Mutational analysis of a minibinder against a lytic transglycosylase domain-containing protein

The target was a lytic transglycosylase domain-containing protein from Pseudomonadota.

Target sequence: VDSWVARQPPAKQKLVTMLRHAAKHHKVDARLVLAIAIAESNLNSRAVSPKNAQGLMQLIPETQQRFGVTRPFDPAQNIKGGVSYLKWLDRRFDGDWILISAAYNAGEKAVERYGGIPPYDETQEYVKRVLYFAGHKQP

Starting minibinder sequence: ERFFRRLSPSTRRLFERALSGDPPPSEYRRFYRLLRRLLREAVYSQDPAERRRAFRLFVRLFDLYFALRGRRRPRRRQ

Computed backbone of the complex, before any changes:
């Protein structure tokens, strides 16, 4: 077996399947969706950050409210909210994965304010991590 | 493998100008387009070795791109 997905535990394989289906449904590239989910939580549906980002795609309460997520630790709801946000970003930034991933991390207002990737070390490192996962941990 | 041998002549000139100061805005746009091309290779190449090489190059040029964007050289400062 050569694929990264096939080497994962069954529970993570199920989450990858859910992410692929949501990506197809919302018309967002599945490699990007999976890469962001890995970068955010390493596919841990119970993850909580110090800044109260919650669940598989690390949704903060504002984003949860924006996309109708009421059970952020339910993988299905969290994925729907996160991929919906990614689709919104995809439209906003014309499919530019550098800007999309920067905005997912720093917020779209920061990307708009700076006219590009904000001068935040965390955000710049995040973009590189997402790209790495998209190329090396493929659905 | 040698980082610079894999760059086109125009890309090497862009990198050299970046090291020497304040390149014109059109060169920043070309630099950004190169980053987007490397992203596509790092994700979509069917050869994992090519994806790894493209990713490493992307990281080096990405860091350079933002170091240059973070430096301020106001014209009146001269």
């Amino acid at each position: 077996v050569d694929s990264w997905v096939a080497r994962q535990p069954p529970a993570k394989q199920k989450l990858v399947t859910m992410l692929r289906h949501a990506a197809k449904h919302h018309k967002v590239d599945a490699r990007l969706v999976l890469a962001i989910a890995i970068a955010e939580s390493n596919l841990n549906s119970r993850a909580v950050s110090p800044k109260n980002a919650q669940g598989l795609m690390q949704l903060i309460p504002e984003t949860q409210q924006r996309f109708g997520v009421t059970r952020p630790f339910d993988p299905a709801q969290n994925i729907k909210g996160g991929v919906s946000y990614l689709k919104w970003l995809d439209r906003r930034f014309d499919g530019d994965w550098i800007l999309i991933s920067a905005a997912y991390n720093a917020g779209e207002k920061a990307v708009e304010r700076y006219g590009g990737i904000p001068p935040y070390d965390e955000t710049q490192e995040y973009v590189k991590r997402v790209l790495y996962f998209a190329g090396h941990k493929q659905p | 493998e040698r980082f610079f041998r894999r760059l086109s002549p125009s890309t090497r000139r862009l990198f050299e100008r970046a090291l020497s100061g304040d390149p014109p805005p059109s060169e920043y746009r070309r630099f950004y387009r190169l980053l987007r091309r490397l992203l596509r290779e790092a994700v979509y190449s069917q050869d994992p070795a090519e994806r790894r090489r493209a990713f490493r190059l992307f990281v080096r040029l990405f860091d350079l791109y933002f170091a240059l964007r973070g430096r301020r050289r106001p014209r009146r400062r001269q």

All structures and effects on binding were computed rather than measured, each outcome reflecting how a predictive model judged the interface.

Trial 1. Arg36Lys was made in helix 3 of the starting binder, where the arginine only grazed target Asp96 and Ile98. The mutation was predicted to be neutral, and the starting design remained the parent sequence. Lys36 formed a salt bridge with Asp96, while binder Val43 lost its packing against target Arg31. Since either side chain places a positive charge near the aspartate, the exchange probably offered little that was new.

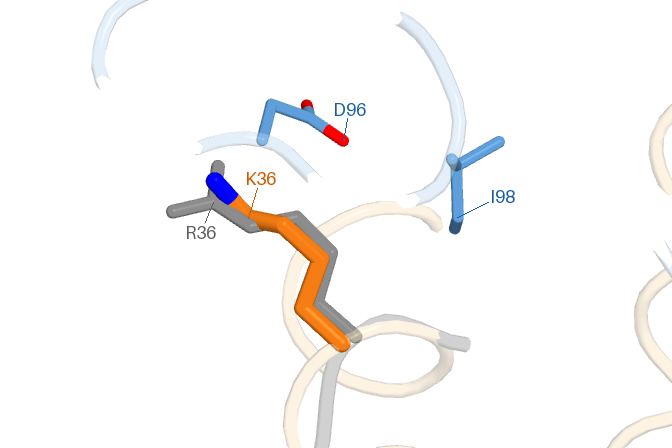
Arg36Lys beside target Asp96 and Ile98, with the old side chain in gray, the new one in orange and target residues in blue. In every panel, a dashed line is a polar contact in that particular model; only those that persist from model to model count as bonds in the text.

Trial 2. Phe66Met replaced a helix 4 ring that rested against target Ile117 and Gln124. Predicted affinity rose, and the variant became the parent sequence. Met66 kept both partners. Elsewhere, binder Phe55 reached target Lys128 and binder Arg69 hydrogen-bonded to the backbone of target Tyr114. Binder Asp63 no longer lay near the like charge of target Glu125, although binder Tyr44 lost contact with target Trp97. The flexible methionine may have let helix 4 settle more favorably.

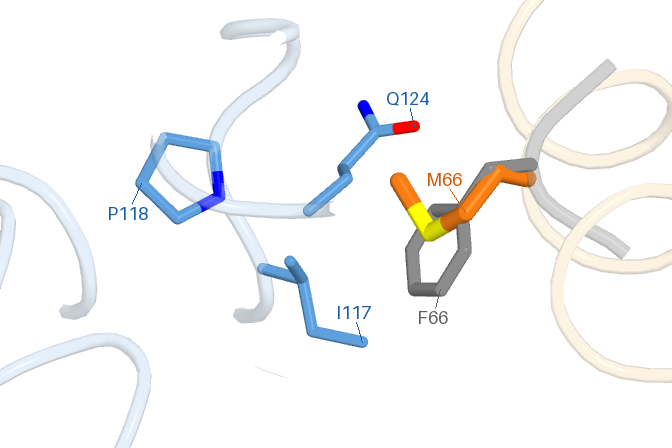
Phe66Met with target Ile117, Pro118 and Gln124.

Trial 3. Arg36Lys/Phe55Gly/Phe62Leu altered the arginine lying against target Asp96 and two helix 4 rings. Phe55 had contacted target Lys128, Leu131 and Tyr132, and Phe62 had covered target Ile117, Gln124, Val127 and Lys128. The combination was computed to be unfavorable and was dropped. Gly55 made no lasting contact, and Lys36 and Leu62 only brushed the target. Lost aromatic packing was a likely cause, perhaps compounded by the poor helix propensity of glycine and the return of binder Asp63 to the vicinity of target Glu125.

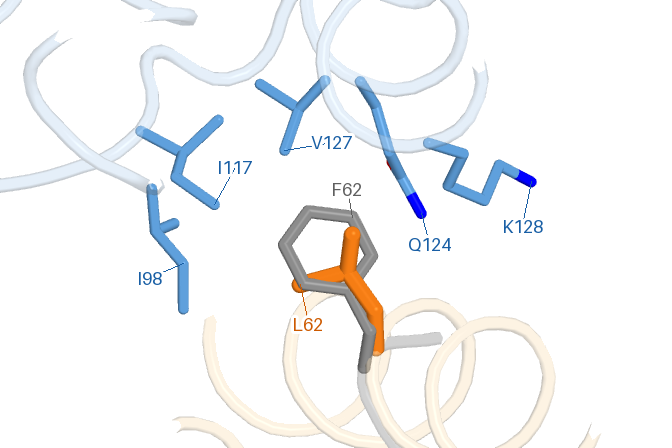
Phe62Leu with target Ile98, Ile117, Gln124, Val127 and Lys128.

Trial 4. Arg51Leu/Phe58Met/Val59Trp was introduced in helix 4. Arg51 had hydrogen-bonded to the backbone of target Gly135, Phe58 had lain against target Ile98 and Leu131, and Val59 had touched target Lys128. Predicted binding was greatly reduced, and the parent sequence was kept. The variant could not be placed reliably on the target. Leucine cannot make a side-chain hydrogen bond, methionine lacks a flat ring and tryptophan is far bulkier than valine, so any of the three could have contributed.

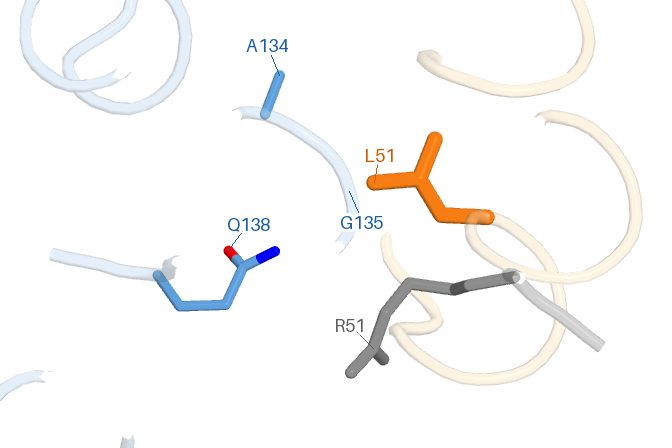
Arg51Leu with target Ala134, Gly135 and Gln138.

Trial 5. Val59Leu/Phe62Tyr/Arg69Glu changed two helix 4 neighbors of target Lys128, along with the arginine that hydrogen-bonded to the backbone of target Tyr114 and Ile117. The variant was expected to be a weaker binder and was not retained. Leu59 still met Lys128, Tyr62 gained a hydrogen bond to the backbone of target Gln124 but left Ile117, and Glu69 disengaged. Binder Arg73 took up a bond to the Ile117 backbone. Plausible costs included the polar hydroxyl in a largely hydrophobic site and the inability of glutamate to donate hydrogen bonds to carbonyls.

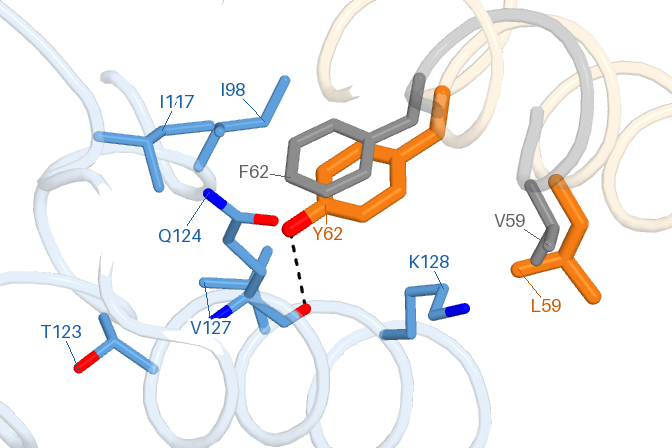
Phe62Tyr and Val59Leu with target Ile98, Ile117, Thr123, Gln124, Val127 and Lys128.

Trial 6. Tyr32Ile/Val43Ser/Phe62Leu spanned helices 3 and 4. Tyr32 had hydrogen-bonded to target Asp96 and leaned on Ile98, Val43 had packed against target Trp97 and Ala134, and Phe62 had occupied the patch around target Val127. Predicted affinity fell sharply, and the mutations were discarded. No dependable binding mode emerged. Each substitution reduced side-chain bulk at the interface, which may have loosened several parts of it at once.

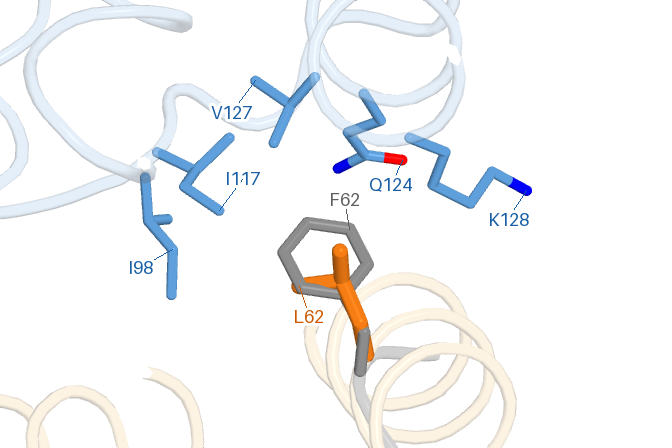
Phe62Leu among target Ile98, Ile117, Gln124, Val127 and Lys128.

Trial 7. Tyr44Asp/Arg52Glu/Gly70Lys altered charge at three sites. In helix 3, Tyr44 had hydrogen-bonded to target Asp29 and rested on Arg31; in helix 4, Arg52 had touched target His136, while Gly70 had no regular partner. Predicted binding was essentially unchanged, so the parent sequence stood. Asp44 formed a salt bridge with Arg31, Glu52 hydrogen-bonded to His136, and Lys70 stayed free. Binder Arg36 also gained a salt bridge with target Asp96. These gains may have been offset by losing the tyrosine's contacts and the packing of binder Leu39 against target Trp97.

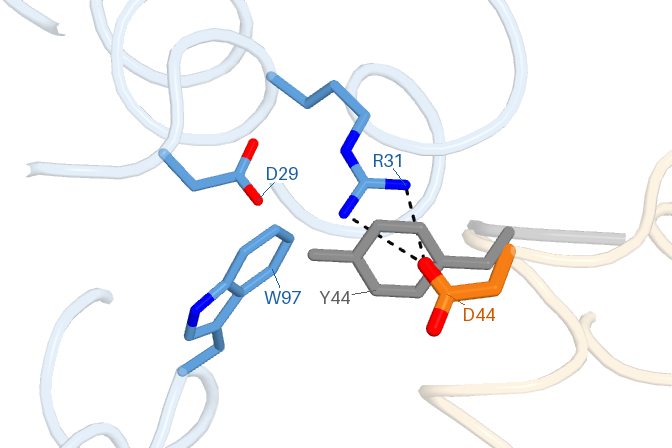
Tyr44Asp with target Asp29, Arg31 and Trp97.

Trial 8. Arg36Lys was tested alone in the Met66 background, where the arginine lay against target Asp96. It was computed to be neutral and was not adopted. Lys36 made only glancing contact with target Asp96 and Ile98, suggesting that the arginine's packing contributed little.

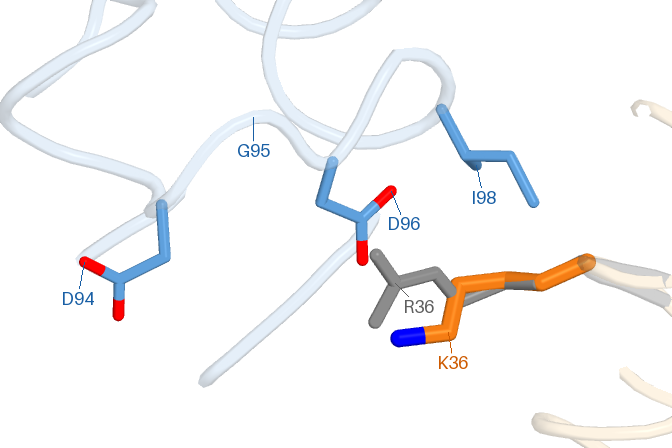
Arg36Lys with target Asp94, Gly95, Asp96 and Ile98.

Trial 9. Phe31His/Leu39Ala/Tyr44Asp was confined to helix 3. Phe31 had no persistent target contact, Leu39 had packed against target Trp97, Ile98 and Leu131, and Tyr44 had engaged target Asp29 and Arg31. The set was predicted to be beneficial, and all three mutations entered the parent sequence. His31 stayed off the interface, Ala39 retained only Leu131, and salt bridges joined binder Asp44 to target Arg31 and binder Arg36 to target Asp96. Charge pairing may have helped, but the same bridges had appeared in trial 7 without a net gain. The smaller residue at 39 or the change at 31 may therefore have mattered, although no mutation was isolated.

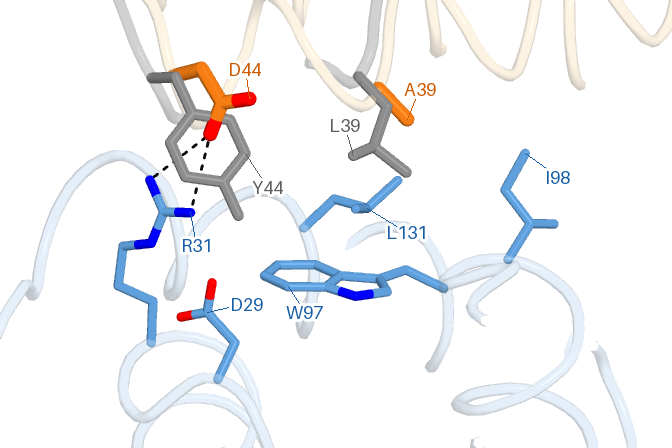
Leu39Ala and Tyr44Asp with target Asp29, Arg31, Trp97, Ile98 and Leu131.

Trial 10. Phe62Leu alone replaced the helix 4 ring seated on target Ile117, Gln124, Val127 and Lys128. It was predicted to be strongly deleterious, and Phe62 was kept. The modelled complex was too uncertain for contacts to be assigned. Leucine is also hydrophobic, so the site probably required the reach and broad face of the ring. This mutation may likewise have contributed to the losses in trials 3 and 6.

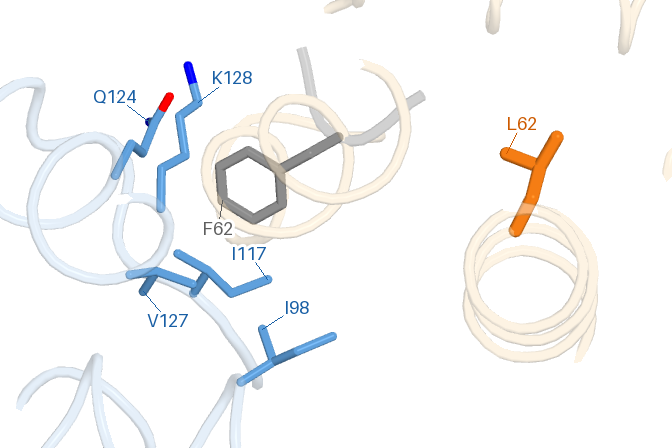
Phe62Leu, overlaid on the parent pose, with target Ile98, Ile117, Gln124, Val127 and Lys128.

Trial 11. Arg51His/Arg52Leu/Val59Asp changed helix 4 residues that had, respectively, bonded to the backbone of target Gly135, grazed target His136 and rested on target Lys128. Predicted affinity fell, and the set was rejected. His51 hydrogen-bonded to the backbone of target Tyr132 and Gly135, Leu52 skimmed Tyr132, and Asp59 formed a salt bridge with Lys128. New packing appeared elsewhere, while binder Val43 lost its backbone hydrogen bond with target Gln138. These contacts did not readily explain the decline; one possibility was the cost of partly burying an aspartate.

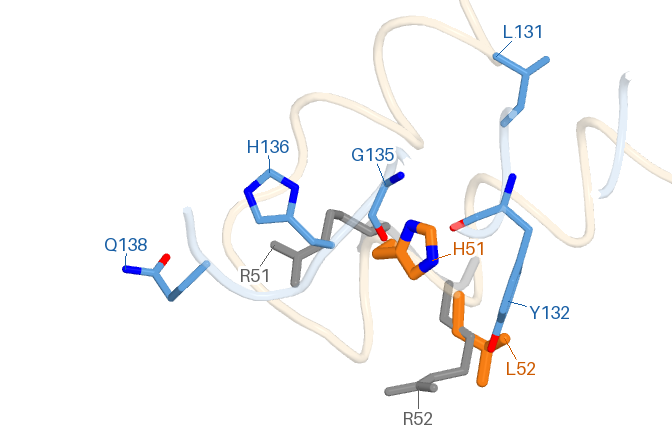
Arg51His and Arg52Leu with target Leu131, Tyr132, Gly135, His136 and Gln138.

Trial 12. Arg33Gln removed a positive charge from a helix 3 position with no sustained target contact. Predicted binding was about the same, and the parent sequence was retained. Gln33 also lacked a partner, consistent with a position that played little part in recognition.

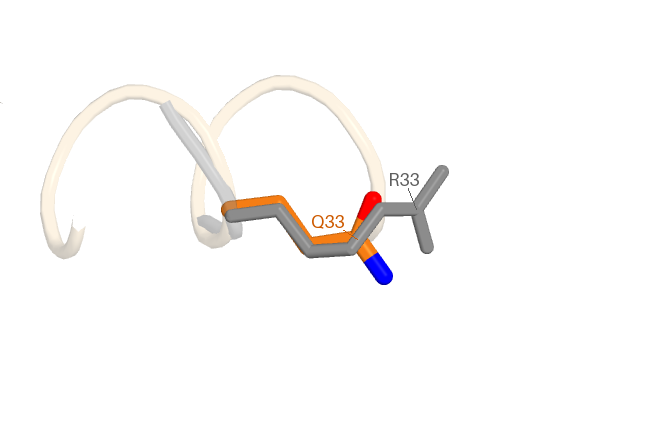
Arg33Gln, with no target residue near enough to be shown.

Trial 13. Arg5Glu reversed a charge in helix 1, at another position with no sustained target contact. The variant was expected to be a much weaker binder and was set aside. Its position on the target could not be established, and direct contacts offered no explanation. An effect on the binder's fold or its overall electrostatics was possible.

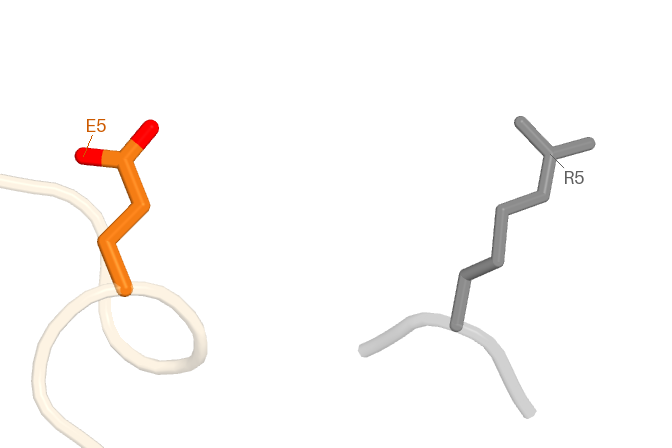
Arg5Glu, overlaid on the parent pose, with no target residue near enough to be shown.

Trial 14. Arg69Lys/Gly70Arg/Arg73Ile lay toward the end of helix 4. Arg69 had hydrogen-bonded to the backbone of target Tyr114, Arg73 had brushed the same residue, and Gly70 had been unengaged. The combination was predicted to be neutral and was not carried forward. Lys69 only skirted the target loop from Tyr114 to Ile117, and neither Arg70 nor Ile73 found a stable partner. The bond to this loop thus appeared dispensable.

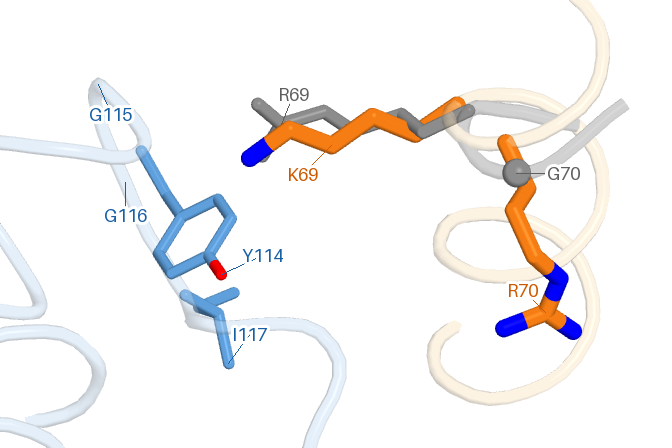
Arg69Lys and Gly70Arg with target Tyr114, Gly115, Gly116 and Ile117.

Trial 15. Arg52Asn/Val59Tyr/Met66Ile was made along helix 4, where Arg52 had lightly touched target His136, Val59 had met target Lys128, and Met66 had lain against target Ile117 and Gln124. It was computed to be highly unfavorable, leaving the parent sequence in place. No trustworthy arrangement of the complex was obtained. A bulky ring at 59 or a stiffer, β-branched residue at 66 may have disturbed the seating of the helix, but the effects could not be separated.

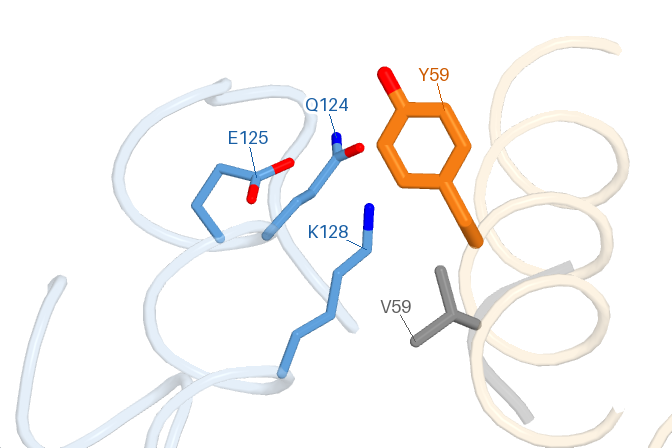
Val59Tyr, overlaid on the parent pose, with target Gln124, Glu125 and Lys128.

Trial 16. Arg52Tyr/Phe58Tyr/Phe62Tyr placed three tyrosines in helix 4. Arg52 had bordered target His136, Phe58 had covered target Ile98 and Leu131, and Phe62 had filled the patch around target Ile117 and Val127. Predicted affinity dropped steeply, and the variant was discarded. Its contacts could not be modelled with confidence. Hydroxyl groups are costly to bury against nonpolar side chains, an interpretation that also fitted the Tyr62 variant in trial 5.

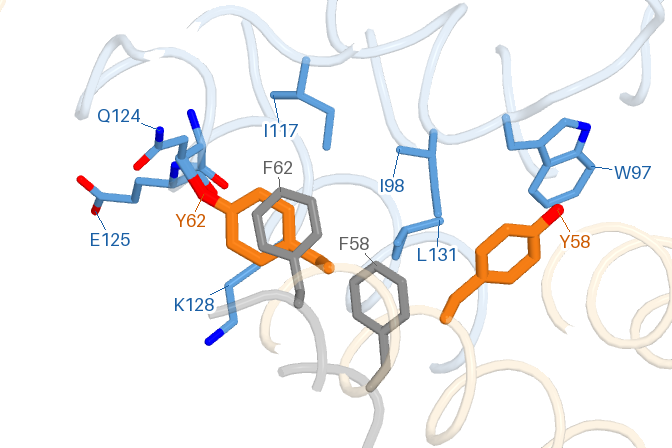
Phe62Tyr and Phe58Tyr with target Trp97, Ile98, Ile117, Gln124, Glu125, Lys128 and Leu131.

Trial 17. Arg36His/Ala42Phe/Val59Phe replaced the salt-bridge partner of target Asp96, a helix 3 alanine in marginal contact with target Gly135, and the helix 4 valine beside target Lys128. Predicted binding was severely reduced, and none of the mutations was kept. His36 touched Asp96 without a salt bridge, Phe42 spread over target Leu131, Tyr132, Gly135 and His136, and Phe59 stayed on Lys128. However, binder Ala39 lost Leu131, and binder Val43 lost target Arg31 and Gln138. The added bulk may have propped helix 3 away from the target.

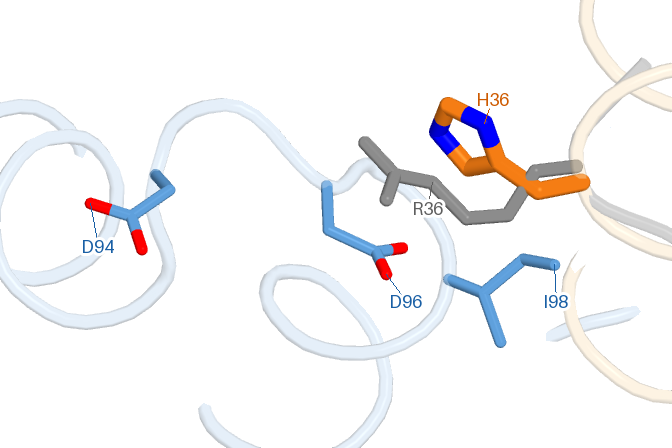
Arg36His with target Asp94, Asp96 and Ile98.

Trial 18. Arg36Lys was revisited now that the helix 3 arginine formed a salt bridge with target Asp96. Predicted affinity held roughly steady, and Arg36 was retained. Lys36 made only slight contact with target Asp96 and Ile98, which suggested that a persistent bridge was unnecessary, at least while a positive charge remained nearby.

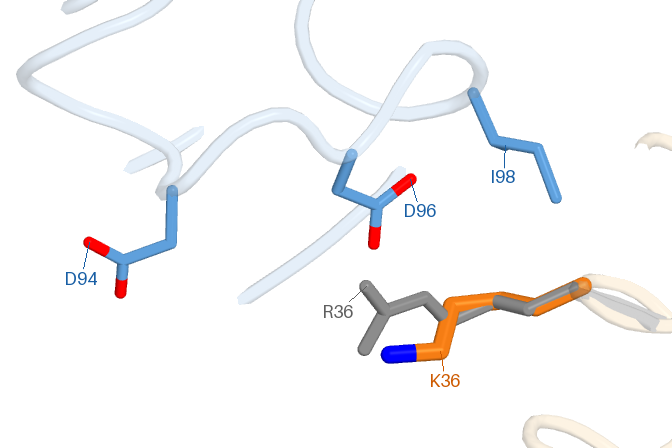
Arg36Lys with target Asp94, Asp96 and Ile98.

Trial 19. Arg69Lys alone changed the helix 4 residue that hydrogen-bonded to the backbone of target Tyr114. The mutation was computed to be neutral, and the parent sequence stood. Lys69 lost the bond and only grazed target Tyr114 and Gly115, supporting the inference from trial 14 that this interaction added little.

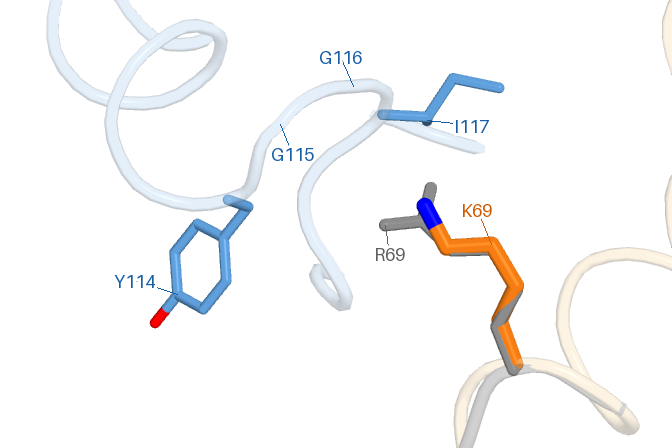
Arg69Lys with target Tyr114, Gly115, Gly116 and Ile117.

The best design was Phe31His/Leu39Ala/Tyr44Asp/Phe66Met, combining the mutations of trials 2 and 9. Its interface was modelled with confidence, and it was expected to be a far stronger binder than the starting design.

Final sequence: ERFFRRLSPSTRRLFERALSGDPPPSEYRRHYRLLRRLAREAVDSQDPAERRRAFRLFVRLFDLYMALRGRRRPRRRQ

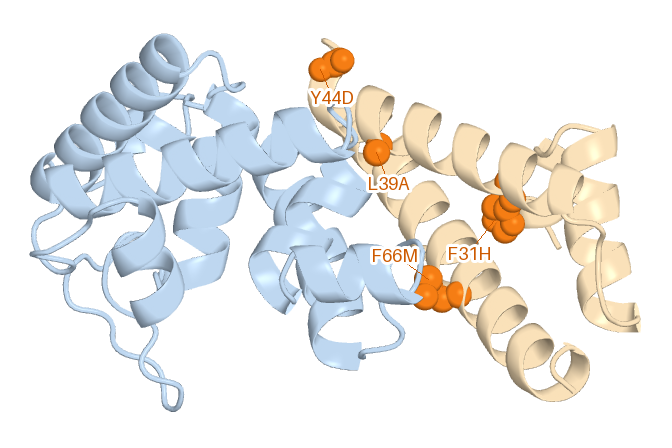
The final complex, with the target in pale blue, the binder in pale orange and side chains that differ from the start as orange spheres.

Overall, the predictions favored a hydrophobic face on binder helices 3 and 4, laid across target Trp97, Ile98, Ile117 and the helix bearing Gln124, Val127, Lys128 and Leu131. The clearest requirement on the binder was phenylalanine at 62, and flexible methionine was preferred to phenylalanine at 66. Tyr32, Val43, Phe55, Phe58 and a compact Val59 completed this face, with Arg51 bonding to the target backbone. Every variant that replaced one of these had lower predicted affinity, although each was changed only in combination.

At the edges, the favored design paired binder Asp44 with target Arg31, binder Asp63 with target Lys128, and binder Arg36 with target Asp96. Lysine served about as well as arginine at binder positions 36 and 69, and His31, Ala39 and Asp44 were supported only as a group. The predictions argued directly against leucine at 62 and glutamate at 5, even though the latter lay outside the interface. With less certainty, they also disfavored glycine at 55, tyrosine at 58 or 62, aspartate at 59, and aromatic bulk at 42 or 59. An added salt bridge or hydrogen bond did not in itself ensure better predicted binding.